Interviewer: The target is methylamine utilization protein from a Candidatus Rokubacteria bacterium: MTERIARLAALVPFGLLGLLQPAAAQDCKTTHEVEITFQGARGFKPRELHVRVGDCVRWVNETHIEHSAVAVDRSFHTGTLMPGSANVIKFDTPGDVPYTCGPHPPMVGKIVVEP

The starting antibody Fv is: VH: EVKLEESGGGLVQPGGSMKLSCAASGFELEFRWVDWVRQSPEKGLEWVAEIRRKTHDYAIHYAESVKGRFTVSRDDSKSSVYLQMNSLRAEDTGIYYCSGNFGKYWGQGTLVTVSA VL: QVVLTQSPGIMSASPGEKVTITCSASSSVRYVYWFQQKPGTSPKLWIYSTSKLASGVPARFRGSGSGTSYSLTISRMEAEDAATYYCQQPDNSPKTFGGGTKLEIK

Predicted starting complex, target first:
Amino acid sequence: MTERIARLAALVPFGLLGLLQPAAAQDCKTTHEVEITFQGARGFKPRELHVRVGDCVRWVNETHIEHSAVAVDRSFHTGTLMPGSANVIKFDTPGDVPYTCGPHPPMVGKIVVEP
Amino acid sequence: EVKLEESGGGLVQPGGSMKLSCAASGFELEFRWVDWVRQSPEKGLEWVAEIRRKTHDYAIHYAESVKGRFTVSRDDSKSSVYLQMNSLRAEDTGIYYCSGNFGKYWGQGTLVTVSA
Amino acid sequence: QVVLTQSPGIMSASPGEKVTITCSASSSVRYVYWFQQKPGTSPKLWIYSTSKLASGVPARFRGSGSGTSYSLTISRMEAEDAATYYCQQPDNSPKTFGGGTKLEIK
């Protein structure tokens, strides 16, 4: 993306600016976690995560390179996660949401959002 | 705003003990691991220890120079990390920092002076 | 343990000069971080993952290297760049820092 998405509104249409709101305790029923542990097909841990509508997911980058989580259908993007960084996404729509790592397409995961 | 704040430094004699604290605010400590780093004119920056977060069983690693003498701990409910320093030596003198997110955040440091 | 040797230890540069600071590792590492520190302040993350600029770092800075040879380059020195720069390898336990390079403005 053209410069830092996580810090400004220049990268994305109006809808993505919603990611600027604090997503933690105010908006999330429960916050689940996906760890990014290495560059590879199984680098998202867990690879498949089940949540309910209204829950959030936090991706935590525990590596020394950049990662991201990007929905295949483009319904979410964590932005670039520098080493040690995290971002939170809320899930309000039931269904399966497959995603990849932008810099590392072989890294894949899935969020399963249950009613 | 993220803030890390070290405390507990001061003057101590060789062979003595001291406990440092690192208090975090605006920084959700339970989701991060923390390093202790010290600085002296002779050695510059020197990594001392790390403590990982709960999902990694709070795994701890030490620099060889402090292993067996220093103990790191954390209390996520108090958003704090601690460094217990025993059997202190003159070469342990320096400014001690806590650092989070692989060096993205640093406290102001606390001075430890080990002198007879 | 991996020893990082920075060169030079101290240097001066005039405004507009190109500056290069090197960091050599005693064995191969995958990534190097760079920290900037000014007198009386804590270190600041400057470059991570060898070549990625931390937020707010001017575009005149560049990190590069691989294996055992890494560098920080300033394309055009400015007075505000005067500081001490430390490289760090975070990859192998124990983590280690270079000895620092003090960069002064002429």

Designer: Every structure and binding effect here is computed, not measured.

Interviewer: Numbering runs sequentially along each chain, with H: for heavy, L: for light and no prefix for the target. L:S49 in CDR-L2 hydrogen-bonds to the H64 backbone and rests against I65. Does binding rise after L:S49N?

Designer: No, predicted binding falls sharply. No reliable pose emerges, perhaps because asparagine is too large for serine's place.

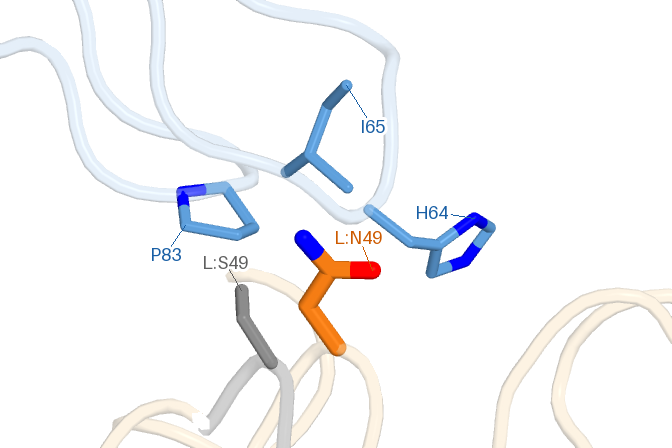
L:S49N near H64, I65 and P83, with the old side chain gray, the new orange and target residues blue. Throughout, dashed lines are the polar contacts of just the one model drawn; a bond that most other predictions lack is treated as absent in the text.

Interviewer: In CDR-L3, L:D91 grazes H64 and L:S93 has no lasting contact. Would L:D91S with L:S93A be a gain or a loss?

Designer: A predicted loss. Neither position gains a contact, though the L:P90 backbone now hydrogen-bonds to H64. The contacts don't explain the decline.

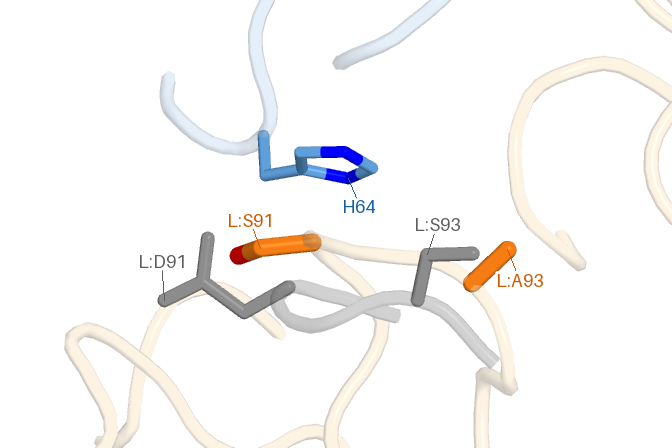
L:D91S and L:S93A with H64.

Interviewer: H:R32 brushes G84 and A86, H:R53 forms salt bridges with E33, E35 and E62, H:T55 hydrogen-bonds to E35, and L:Y31 lies against H64 and I65. Is a variant with H:R32F, H:R53K, H:T55K and L:Y31L worse than the working design?

Designer: Yes, it is predicted to be far worse, with no dependable pose. Lysine may not span the three carboxylates as arginine does, but that change isn't isolated.

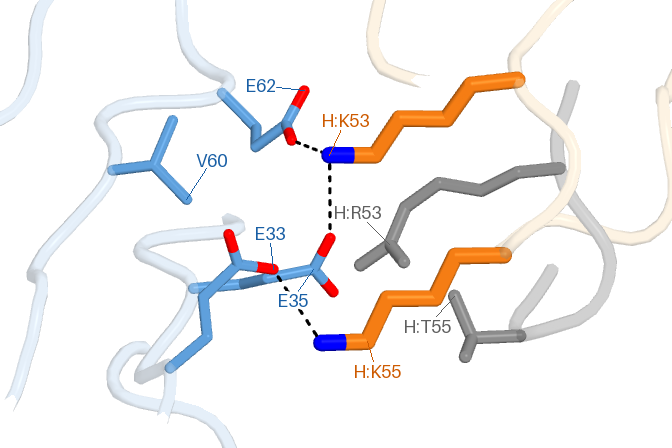
H:R53K and H:T55K near E33, E35 and E62.

Interviewer: H:F31 touches R58, H:K104 touches M82, L:K52 touches E66, and L:S49 bonds to H64. Do H:F31W, H:K104M, L:S49F and L:K52S make the binder stickier?

Designer: No, much less sticky in the model, and its placement is uncertain. Crowding at L:49 is one possible cause.

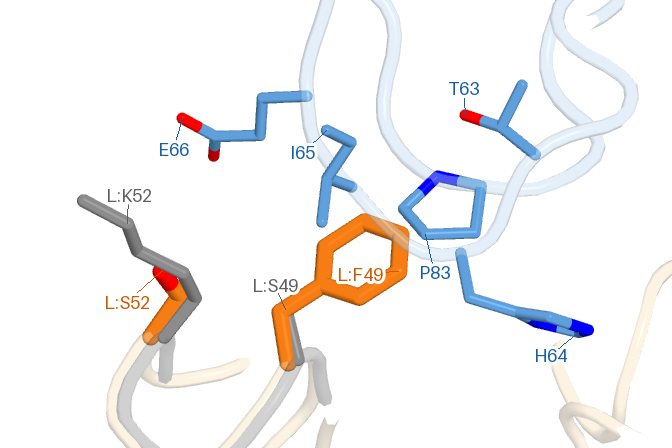
L:S49F and L:K52S overlaid on the earlier pose near H64, I65 and E66.

Interviewer: H:H56 hydrogen-bonds to E62 and H:N101 to the G84 backbone, while L:P90 meets H64 and H:D57 has no stable partner. Do H:H56K, H:D57N, H:N101G and L:P90S improve complementarity?

Designer: No, computed binding worsens. In a shifted pose, H:K56 pairs with E35 and L:S90 bonds to the H64 backbone. Losing the G84 bond, the H:T55 bond and some H:F102 packing may outweigh those gains.

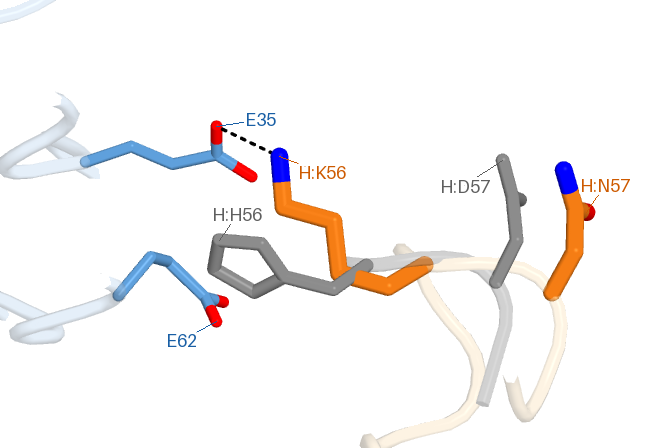
H:H56K and H:D57N near E35 and E62, with the old binder overlaid on the new pose.

Interviewer: H:F31 leans on R58, and L:S49 sits against H64 and I65. With H:F31E and L:S49Y, is binding tightened or loosened?

Designer: Greatly loosened, the prediction suggests, with no clear pose. Asparagine, phenylalanine and tyrosine at L:49 all accompany large losses, suggesting limited room, though only asparagine appears alone.

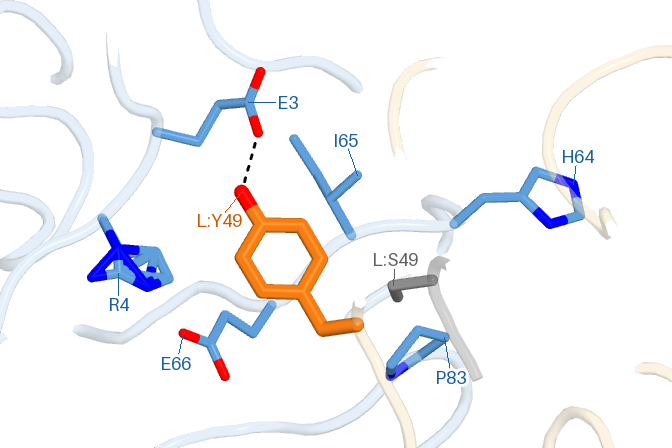
L:S49Y near H64, I65, E66 and P83.

Interviewer: H:F31 meets R58, H:R53 bridges three glutamates, L:Y31 covers H64 and I65, and L:D91 skims H64. Does binding rise after H:F31Y, H:R53K, L:Y31S and L:D91H?

Designer: No, it is expected to fall steeply, and the pose is unresolved. Losing arginine's broad charged group or the L:Y31 ring could contribute.

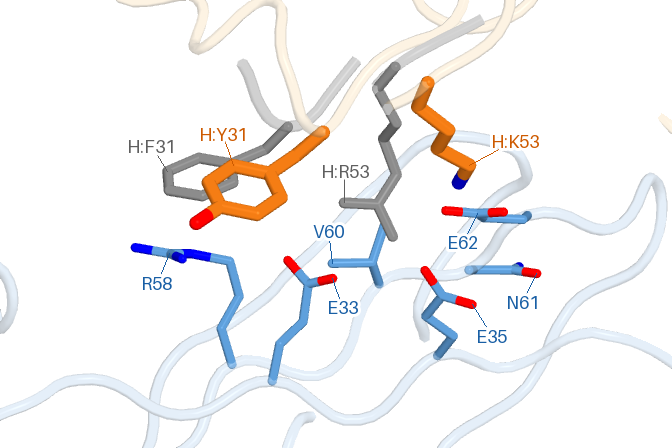
H:R53K and H:F31Y overlaid on the earlier pose near E33, E35, R58 and E62.

Interviewer: Framework residue L:Y48 hydrogen-bonds to E66 and lies against M82 and P83, while L:P90 touches H64. Would L:Y48R with L:P90S be a gain or a loss?

Designer: A predicted gain, and both enter the working design. L:R48 forms a salt bridge with E66 and a hydrogen bond to T80, while L:S90 only grazes H64. The pose shifts, bonding H:R32 to A86 and H:W33 to E62 but breaking the H:T55 and H:N101 bonds. Charge pairing plausibly helps, though neither change is isolated.

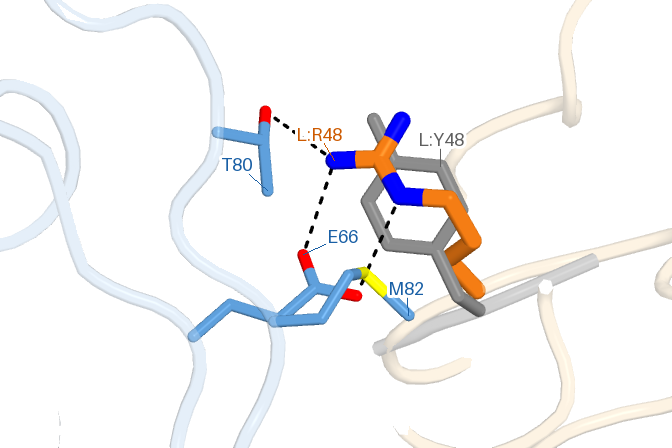
L:Y48R near E66, T80 and M82, with the old binder overlaid on the new pose.

Interviewer: H:R32 now bonds to the A86 backbone, and L:K52 brushes E66 and P103. Is the H:R32M, L:K52R variant worse than the working design?

Designer: Yes, far worse in the model, without a trustworthy pose. Methionine's side chain cannot donate that hydrogen bond, but either change could be responsible.

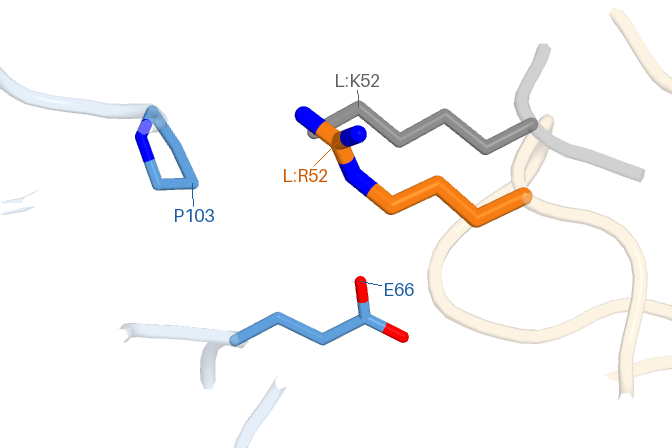
L:K52R near E66 and P103.

Interviewer: H:R32 holds A86, and L:R48 holds E66 and T80. Do H:R32Y and L:R48K make the binder stickier?

Designer: No, it is predicted to be far less sticky. No convincing pose appears. Lysine keeps the charge but may struggle to engage E66 and T80 together.

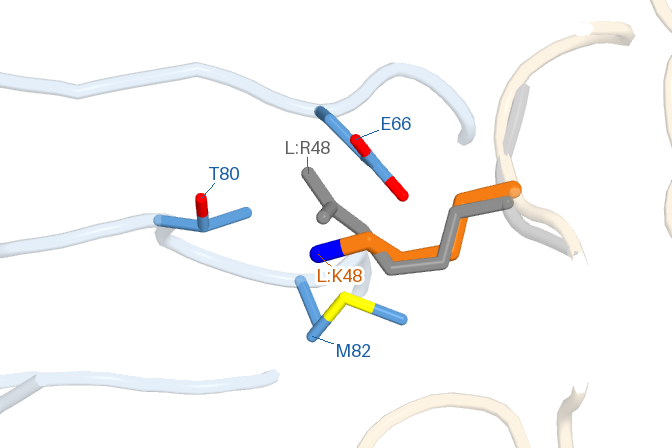
L:R48K overlaid on the earlier pose near E66, T80 and M82.

Interviewer: L:R30 in CDR-L1 rests on I65. Does L:R30Q improve complementarity?

Designer: No, modelled binding is essentially unchanged. Glutamine hydrogen-bonds to Q39 instead, apparently an even trade. The working design keeps arginine.

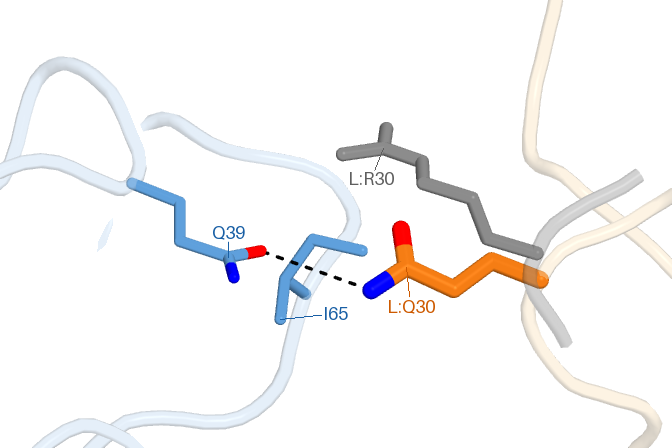
L:R30Q near Q39 and I65.

Interviewer: H:E28 lies near R58, H:R53 engages the glutamates and V60, H:N101 touches S85, and L:R48 holds E66 and T80. With H:E28Y, H:R53P, H:N101Y and L:R48K, is binding tightened or loosened?

Designer: Loosened greatly, by the prediction, with no settled pose. Proline cannot replace the salt bridges and may distort CDR-H2, though the other changes could also hurt.

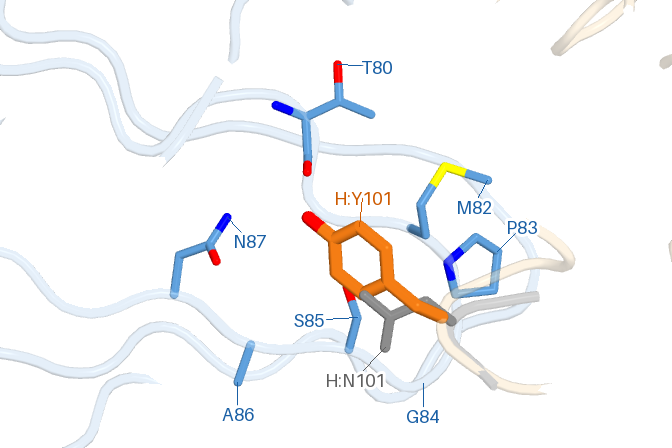
H:N101Y overlaid on the earlier pose near G84, S85 and A86.

Interviewer: H:R32 bonds to A86, and L:Y33 to E66. Does binding rise after H:R32K and L:Y33F?

Designer: No, computed binding drops heavily, leaving the pose uncertain. Lysine has less reach, and phenylalanine gives up the hydroxyl without adding surface. Either might matter.

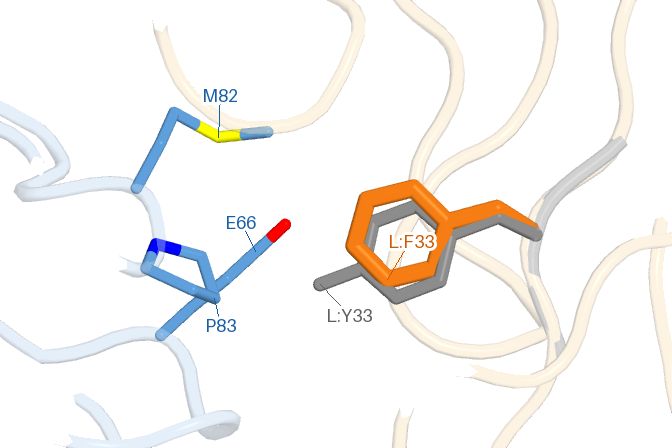
L:Y33F overlaid on the earlier pose near E66, M82 and P83.

Interviewer: L:S93 still has no consistent contact. Would L:S93Y be a gain or a loss?

Designer: A predicted gain, so the working design takes it. Tyrosine lies against H64 and hydrogen-bonds to it, probably crossing a gap that serine cannot.

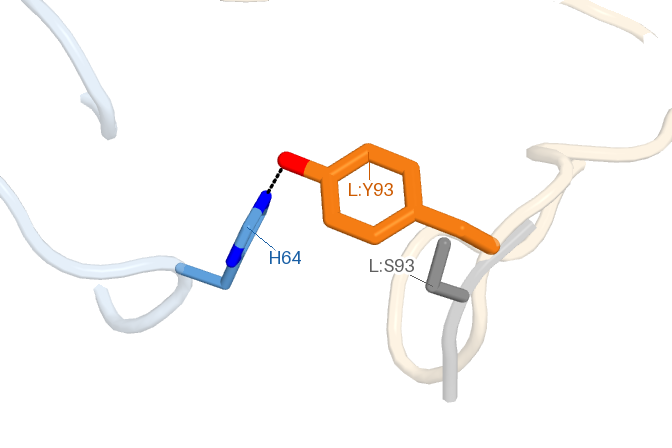
L:S93Y with H64.

Interviewer: H:R32 bonds to A86, H:H56 to E35 and L:Y33 to E66, while H:F102 covers M82 and P83. Is a variant with H:R32N, H:H56K, H:F102G and L:Y33W worse than the working design?

Designer: No, it is predicted to be better, and all four are kept. H:N32 meets G84, H:K56 forms a salt bridge with E35, H:G102 bonds backbone to backbone with P83, and L:W33 lies against E66 and P83. H:E50 gains a bond to H64 and H:R52 pairs with E62, although H:E28 and H:W33 lose polar contacts.

Glycine may let CDR-H3 approach while making room for tryptophan. No single change earns the credit, but H:R32 and the L:Y33 hydroxyl appear replaceable in this combination.

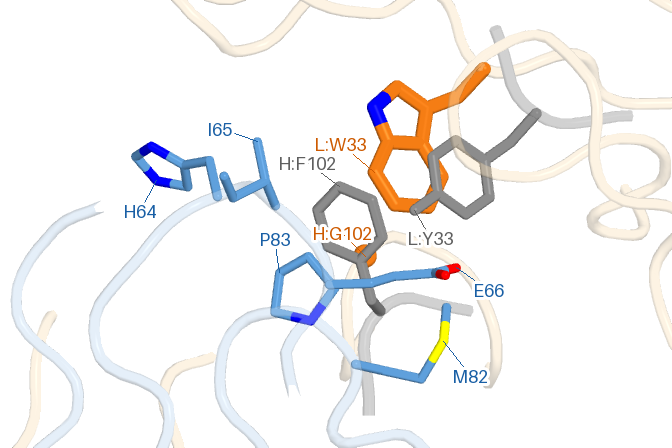
L:Y33W and H:F102G near E66, M82 and P83.

Interviewer: L:S55 in CDR-L2 has no regular target partner. Does L:S55D make the binder stickier?

Designer: No, about equally sticky in the model, so serine stays. Aspartate finds no partner either, and the H:G102 bond to P83 disappears without evident cost.

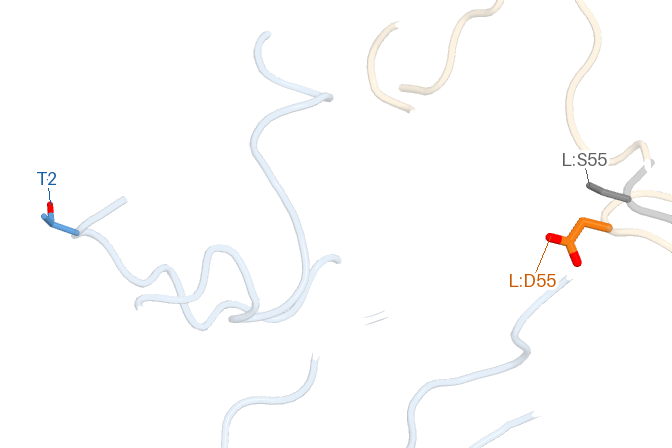
L:S55D with T2.

Interviewer: Which design is best overall?

Designer: It carries H:R32N, H:H56K, H:F102G, L:Y33W, L:Y48R, L:P90S and L:S93Y, has a confidently modelled interface, and is predicted to bind far better than the start: VH: EVKLEESGGGLVQPGGSMKLSCAASGFELEFNWVDWVRQSPEKGLEWVAEIRRKTKDYAIHYAESVKGRFTVSRDDSKSSVYLQMNSLRAEDTGIYYCSGNGGKYWGQGTLVTVSA VL: QVVLTQSPGIMSASPGEKVTITCSASSSVRYVWWFQQKPGTSPKLWIRSTSKLASGVPARFRGSGSGTSYSLTISRMEAEDAATYYCQQSDNYPKTFGGGTKLEIK

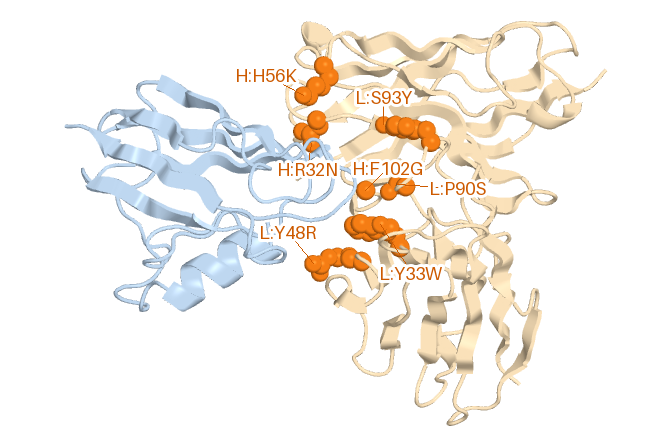
The final complex, with the target pale blue, the binder pale orange and changed side chains as orange spheres.

Interviewer: What does this target want from a binder?

Designer: The predictions favor positive charge at two acidic sites. H:R53 spans E33, E35 and E62, supported by H:R52 and H:K56, while L:R48 and L:K52 pair with E66. They also favor aromatic packing, with L:Y93 and H:W33 on H64, L:Y31 on I65, L:W33 on P83 and H:F31 on R58. Glycine at H:102 suits the P83 backbone, at least alongside its accompanying changes.

They argue against enlarging L:S49. Designs replacing H:R53 or L:R48, even with lysine, also fare badly, though always with other changes present, so keeping both arginines is the safer choice.